Designing a minibinder for a Nudix hydrolase domain

A tryptophan sits on a strand near the start of our target, a Nudix hydrolase domain-containing protein from Bacillales, offering a broad ring for a binder to rest against. Elsewhere the site mixes hydrophobic and charged side chains.

The target sequence: MKQWFGSAAICINERNEVLMVRGNDSDRWAIPSGGIVIGETPEDCCIREVKEETGYDVRILKKLTVKETVLKGIEVQTHYFKVEKLGDSAGINDPDETIVEAAWKSLSDLHDLDHMYPEDVQTILECSDLIID

The starting binder, 81 residues long: GLTLKERRRQERKNYKENREFLADIIRDYEDSNPEAKELLELLKNIKEKDDETIDEIIKKVKRFFWRKGLPSPDGFFNEVQ

In silico complex, binder last:
Amino acid sequence: MKQWFGSAAICINERNEVLMVRGNDSDRWAIPSGGIVIGETPEDCCIREVKEETGYDVRILKKLTVKETVLKGIEVQTHYFKVEKLGDSAGINDPDETIVEAAWKSLSDLHDLDHMYPEDVQTILECSDLIID
Amino acid sequence: GLTLKERRRQERKNYKENREFLADIIRDYEDSNPEAKELLELLKNIKEKDDETIDEIIKKVKRFFWRKGLPSPDGFFNEVQ
Repeated sequence: MKQWFGSAAICINERNEVLMVRGNDSDRWAIPSGGIVIGETPEDCCIREVKEETGYDVRILKKLTVKETVLKGIEVQTHYFKVEKLGDSAGINDPDETIVEAAWKSLSDLHDLDHMYPEDVQTILECSDLIID
Repeated sequence: GLTLKERRRQERKNYKENREFLADIIRDYEDSNPEAKELLELLKNIKEKDDETIDEIIKKVKRFFWRKGLPSPDGFFNEVQ
């Protein structure tokens, strides 16, 4: 069975909004994520994907979990991180033009959004309850 | 980490080397999706294309995977080769 490895970022600001992205021809939202390329750690991938998909520089606050699932016969392993934005967005710089919008979504409205990966909702909410020193 | 140029070069190599793997995934959609048929033809000849054309094929494959809720193709290439 083919394996896929990637990273995903949960970035929650001071107003309890999570950073989310939406792709071309889709009304569905997801947290920034993508595949780990050769020469990257999962942390490197996380930071790079947030920068490309949202324009924010971020730093890793905490490694959360590693989710493993099977999607269409593919073993998918995703490393989840809580991250903190550093400054303002420089704008989306996705040369593949897959991601077309980045936005801050209120955690209180999260269940009302259309999610690409609905299972991430629980992970986002659990992350929002973490105490980080 | 790799520079953007180095990542793009490696990405082109990865798509050329893994074209049949990507085609197997896309083929499941062939009967229901005209875009899938187009991508299969583009992947068939990807090794013969110039870098600019390969970059356009890569964009189309990534958009297709996103629209189908599939993980991005890049995550398949980091362990093999």

Every structure and binding effect described here is computed, not measured. Each variant is compared with the parent sequence, meaning the best design so far.

Variant 1. Imagine a binder that differs from the start only by R7Y + I25Q. How would its affinity compare? Prediction: lower. In the parent's first helix, R7 forms a salt bridge with target E52, while I25 grazes target I74. The variant has no reliable bound structure. Losing the charge pair may matter, but neither mutation is tested alone.

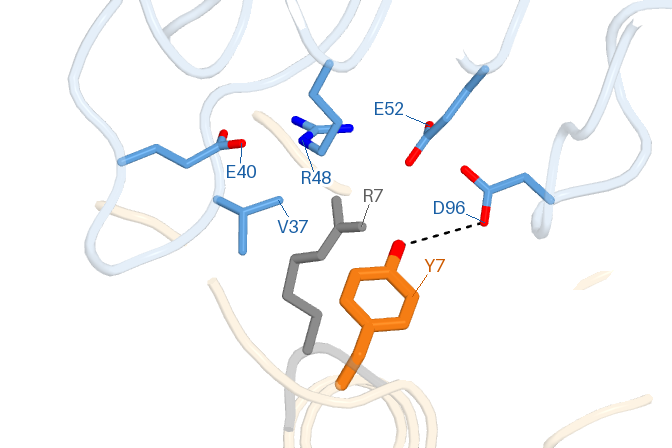
R7Y near target R48 and E52, with the old side chain gray, the new one orange and target residues blue. Throughout, dashed lines are the polar contacts of just the one model drawn; some don't hold up in repeat predictions, and the text doesn't count them.

Variant 2. Should we expect W66I + G75S to leave binding intact, or change it? Prediction: leave it intact. In binder helix 3, W66 spans target R22, G23, T98, I99 and M116; the smaller isoleucine keeps only T98. In helix 4, S75 trades glycine's backbone hydrogen bond with target F5 for a bond to W4, while its neighbors lose contacts. The contacts alone don't explain this tolerance.

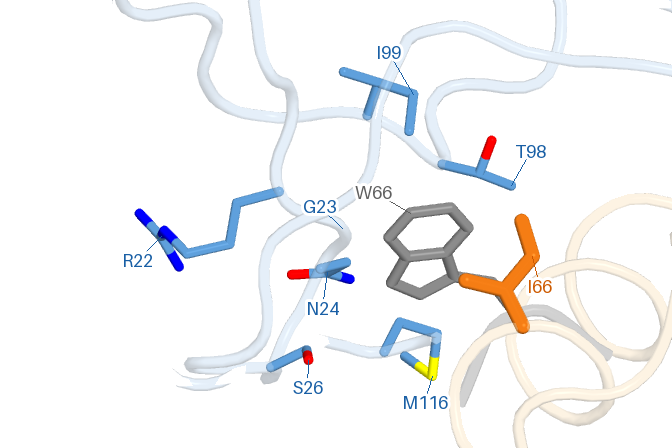
W66I beside target R22, T98, I99 and M116.

Variant 3. What does R67K + L70I do to binding? Prediction: essentially nothing. Binder K67 loses arginine's salt bridge but still touches target D25, and its backbone bonds to target R28, perhaps compensating. In the following loop, I70 gives up leucine's contact with target K72.

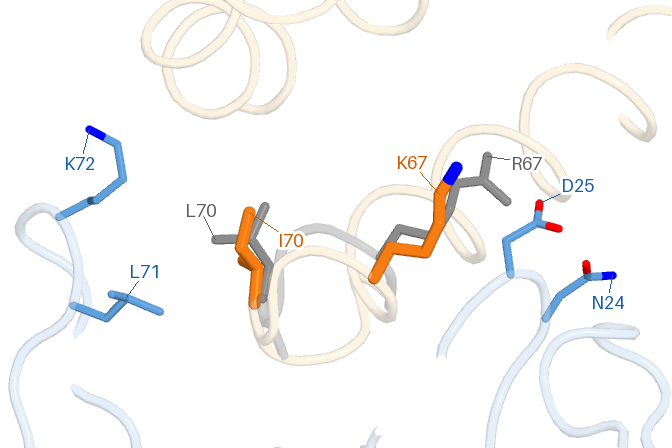
R67K + L70I near target D25 and K72.

Variant 4. Is L4R + G75V likely to harm binding? Prediction: yes. Binder L4 has no lasting target contact, whereas G75 bonds backbone to backbone with target F5. The variant cannot be placed with confidence. Valine, branched close to the backbone, may fit poorly there, though the pairing leaves the cause open.

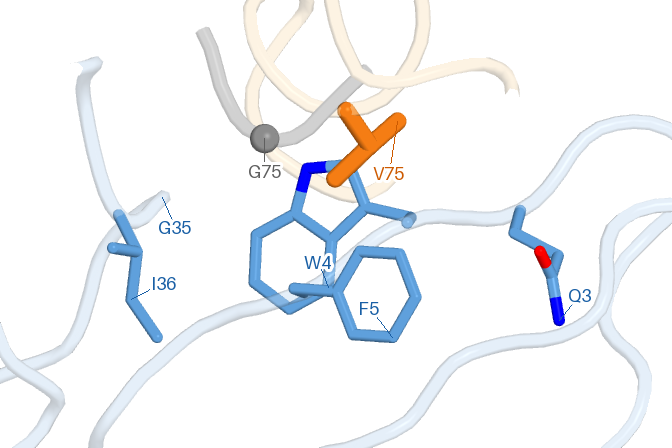
G75V laid onto the parent's pose, beside target W4, F5 and G35.

Variant 5. If you tried N78Y + V80W, what would you anticipate? Prediction: essentially no change. In the binder's tail, Y78 loses asparagine's hydrogen bond to the target's I36 backbone but lies against F5 and I36. Binder W80 also reaches target F5, so added aromatic packing may offset the lost bond.

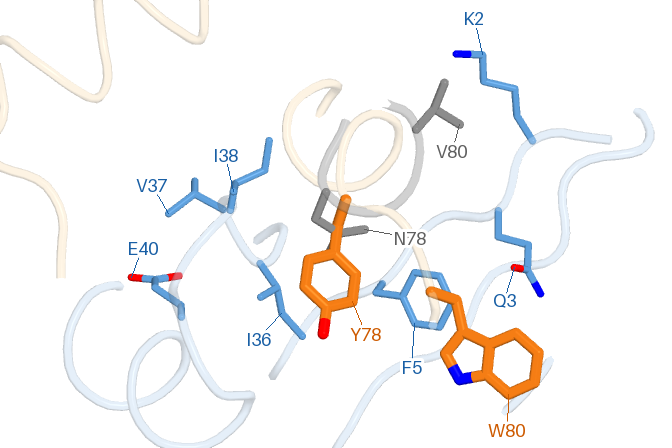
N78Y + V80W near target F5 and I36.

Variant 6. Picture the binder with only D24N + E79D changed. How would its affinity compare? Prediction: higher, making this the parent sequence. Binder position 24 makes no steady contact either way. The shorter D79 settles against target I38, where E79 only brushed Q3 and F5, and binder V80 now meets target F5 and I36. A better-seated tail is plausible, but neither mutation can claim the credit alone.

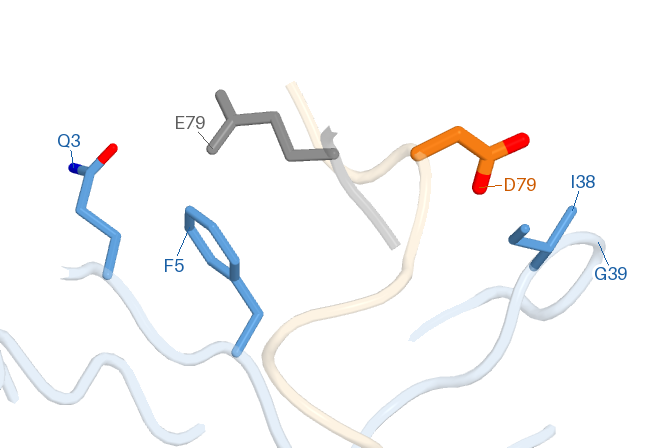
E79D near target Q3, F5 and I38.

Variant 7. Should R7E + K68D preserve binding, or change it? Prediction: change it for the worse. Reversing the charge at binder position 7 removes its salt bridge to target E52. Binder D68 gains a backbone bond to target K72, but R67 loses its bridge to target D25. Two new acids probably suit these acidic partners poorly.

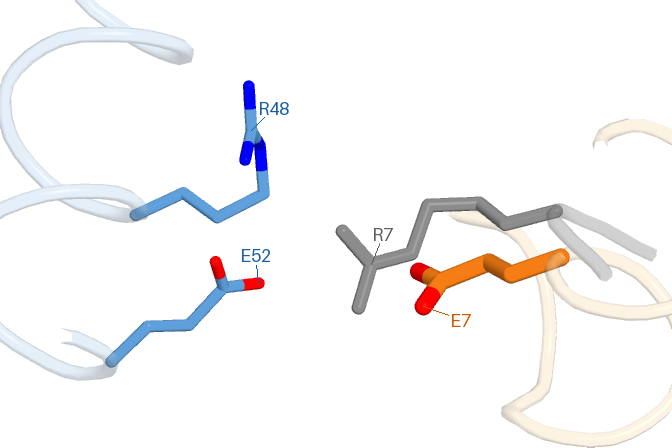
R7E beside target R48 and E52.

Variant 8. What consequence does W66F + L70R have? Prediction: binding becomes much weaker. The mutations shrink the binder's broadly packed ring and put a positive charge where leucine touched target K72, itself positive. Either could hurt, and no dependable pose emerges to show how.

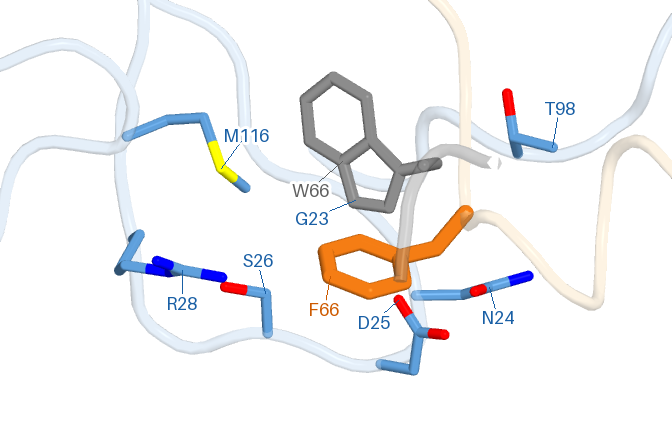
W66F near target G23, T98 and M116.

Variant 9. Is N78Q likely to be harmful? Prediction: yes. In the binder's tail, glutamine still touches target F5 and I36, but loses V37 and the hydrogen bond to the I36 backbone. Binder D79 also leaves target I38. One extra methylene seems to put the amide out of position.

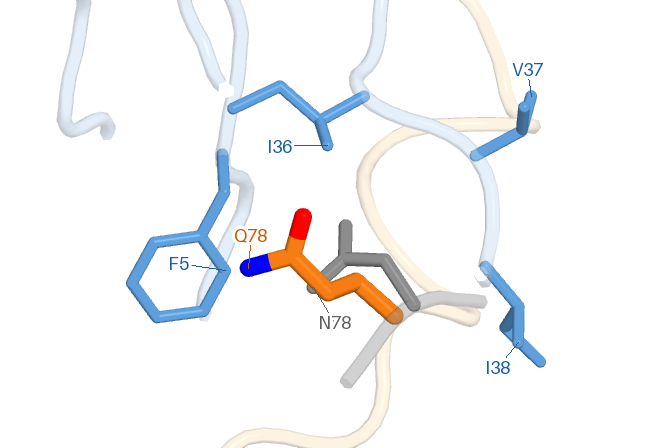
N78Q beside target F5, I36 and V37.

Variant 10. What would you anticipate from N78Q + D79E? Prediction: a decline. Binder Q78 again misses the bond to target I36, and restoring glutamate at 79 leaves no steady contact there. Since N78Q is unfavorable alone, the contribution of D79E is unclear.

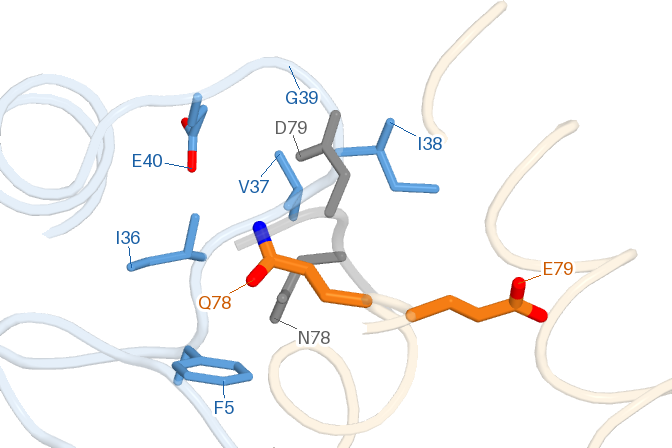
N78Q + D79E near target F5, I36 and I38.

Variant 11. Imagine changing only K62R + L70R. How would affinity compare? Prediction: far lower. In the parent, K62 pairs with target D96 and L70 leans on target K72; the variant yields no trustworthy complex. A second large drop involving L70R suggests charge repulsion from target K72, without isolating it.

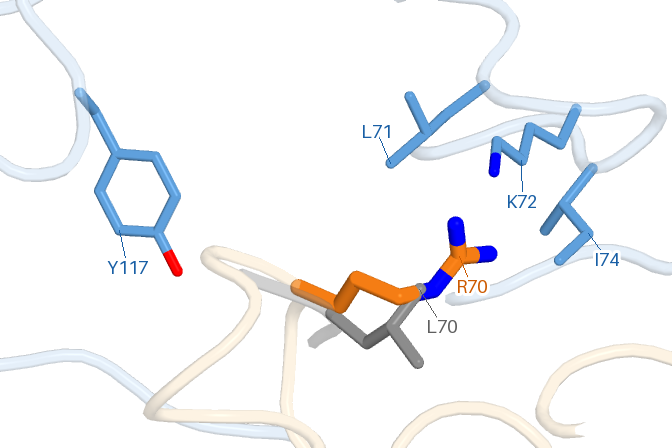
L70R near target L71, K72 and Y117.

Variant 12. Would W66T + V80N leave binding intact? Prediction: no, it worsens. Binder T66 retains only target T98 from tryptophan's broad footprint, and polar N80 keeps target F5 but loses I36. Because W66I was tolerated in variant 2, losing the ring may not be the whole explanation.

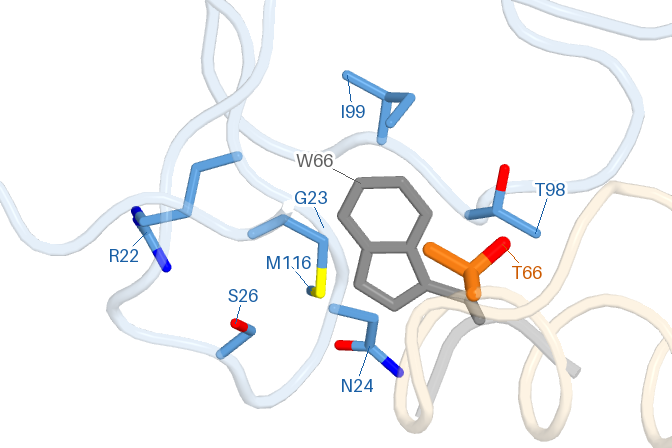
W66T beside target R22, T98, I99 and M116.

Variant 13. What does L4R alone do to binding? Prediction: it becomes much stronger, and this is the new parent sequence. Where leucine had no steady partner, binder R4 forms a salt bridge with target E52. Its long, positive side chain appears well suited to reaching that acid. This also points to G75V as the trouble in variant 4.

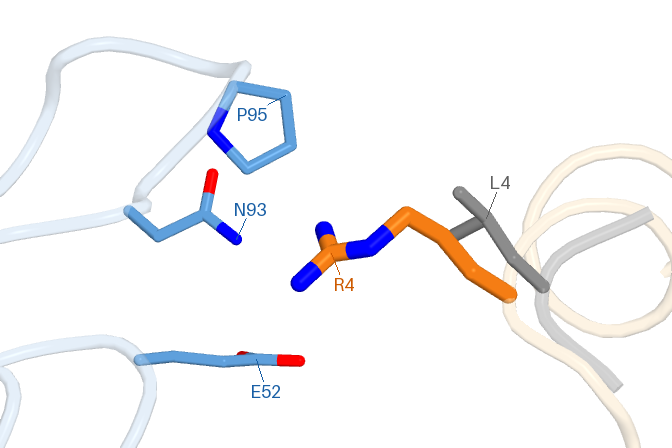
L4R near target E52, N93 and P95.

Variant 14. Is G69A + F76I likely to hurt? Prediction: yes. Binder A69 rests on target M116 and Y117, which glycine only skimmed. Binder I76 keeps target W4 and I74 and swaps Q3 for K2. The contacts don't explain the decline; lost loop flexibility or aromatic packing might.

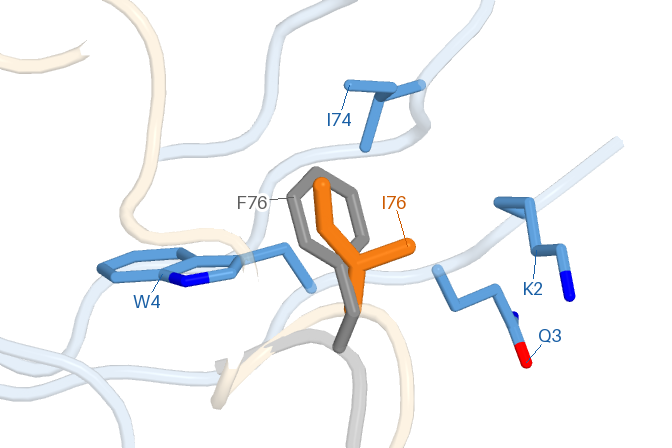
F76I beside target K2, W4 and I74.

Variant 15. If you tried R67M, what would you expect? Prediction: a steep decline. Methionine preserves the backbone bond to target R28 but cannot form arginine's salt bridge with target D25. Binder R8 also loses its bridge to target D96. With lysine tolerated earlier, positive charge looks important at position 67.

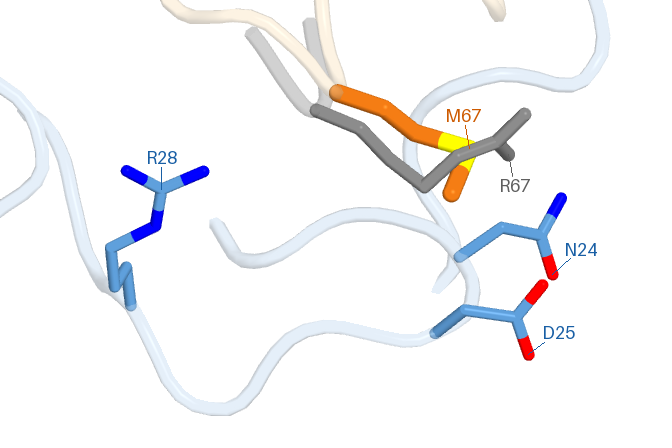
R67M near target N24, D25 and R28.

Variant 16. Suppose the binder differs only by G1K + R19Q. How would affinity compare? Prediction: higher, so both mutations join the parent sequence. Binder K1 makes a salt bridge with target D44, where glycine had no stable contact. Nearby, L2 reaches target I38 and R4 bonds to target N93. Position 19 stays off the interface, making K1 the likelier, though unproven, contributor.

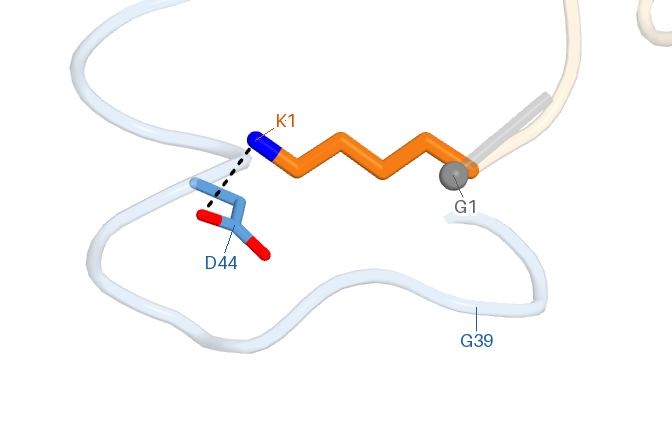
G1K beside target G39 and D44.

Variant 17. Should we expect R4F + L70M to change binding? Prediction: yes, for the worse. Binder F4 still touches target P95 but cannot reproduce arginine's bonds to E52 and N93. Binder M70 keeps target K72 and loses L71. The missing salt bridge fits the lesson of variant 13, although both mutations may contribute.

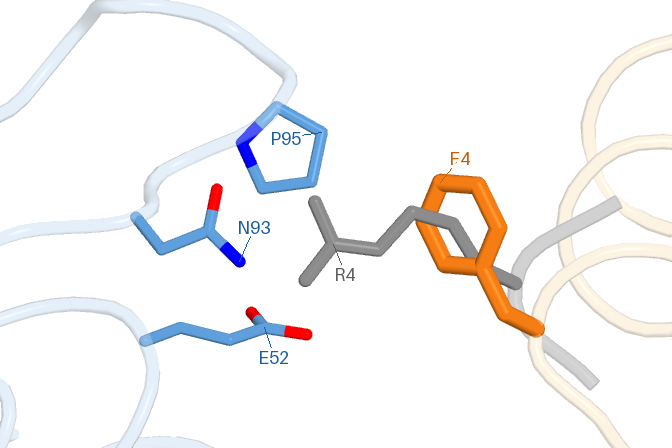
R4F near target E52, N93 and P95.

Variant 18. What consequence does G75L + F76Y have? Prediction: binding is about unchanged. Binder L75 exchanges the backbone bond with target F5 for hydrophobic contact with V37 and I38. Binder Y76 keeps a ring against target W4 and I74 and adds K2. Gains and losses may balance, and the parent sequence stays.

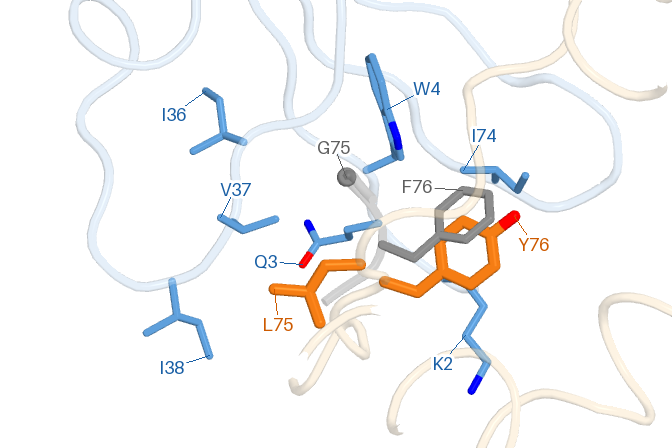
G75L + F76Y near target W4, V37, I38 and I74.

The best design is variant 16, carrying G1K + L4R + R19Q + D24N + E79D, and it is predicted to bind far better than the start.

Its sequence: KLTRKERRRQERKNYKENQEFLANIIRDYEDSNPEAKELLELLKNIKEKDDETIDEIIKKVKRFFWRKGLPSPDGFFNDVQ

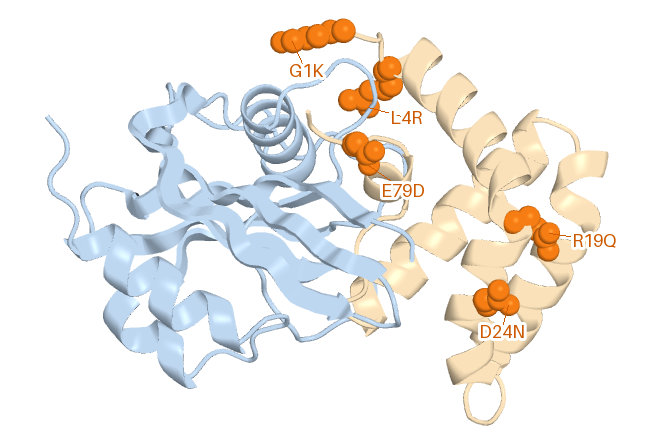
The final complex, with the target pale blue, the binder pale orange and side chains that differ from the start as orange spheres.

What does this target want? The predictions chiefly favor positive side chains facing its acids: arginine at binder position 4 for target E52, and arginine or lysine at 67 near target D25. Paired mutations also support K1 for target D44 and R7 for target E52. Binder K62 and R63 add bridges to target D96 and E97.

For packing, the modelled interface uses binder W66 against target T98, I99 and M116, L70 beside target L71 and K72, and an aromatic ring at 76 against target W4. In the tail, the predictions favor short N78 and D79, with a hydrophobic residue at 80 near target F5.

They disfavor removing the charge at 67 or lengthening 78 to glutamine and, less certainly, placing arginine at 70 or valine at 75. Size alone is a poor guide at 75, since variants with serine or leucine there hold their predicted affinity.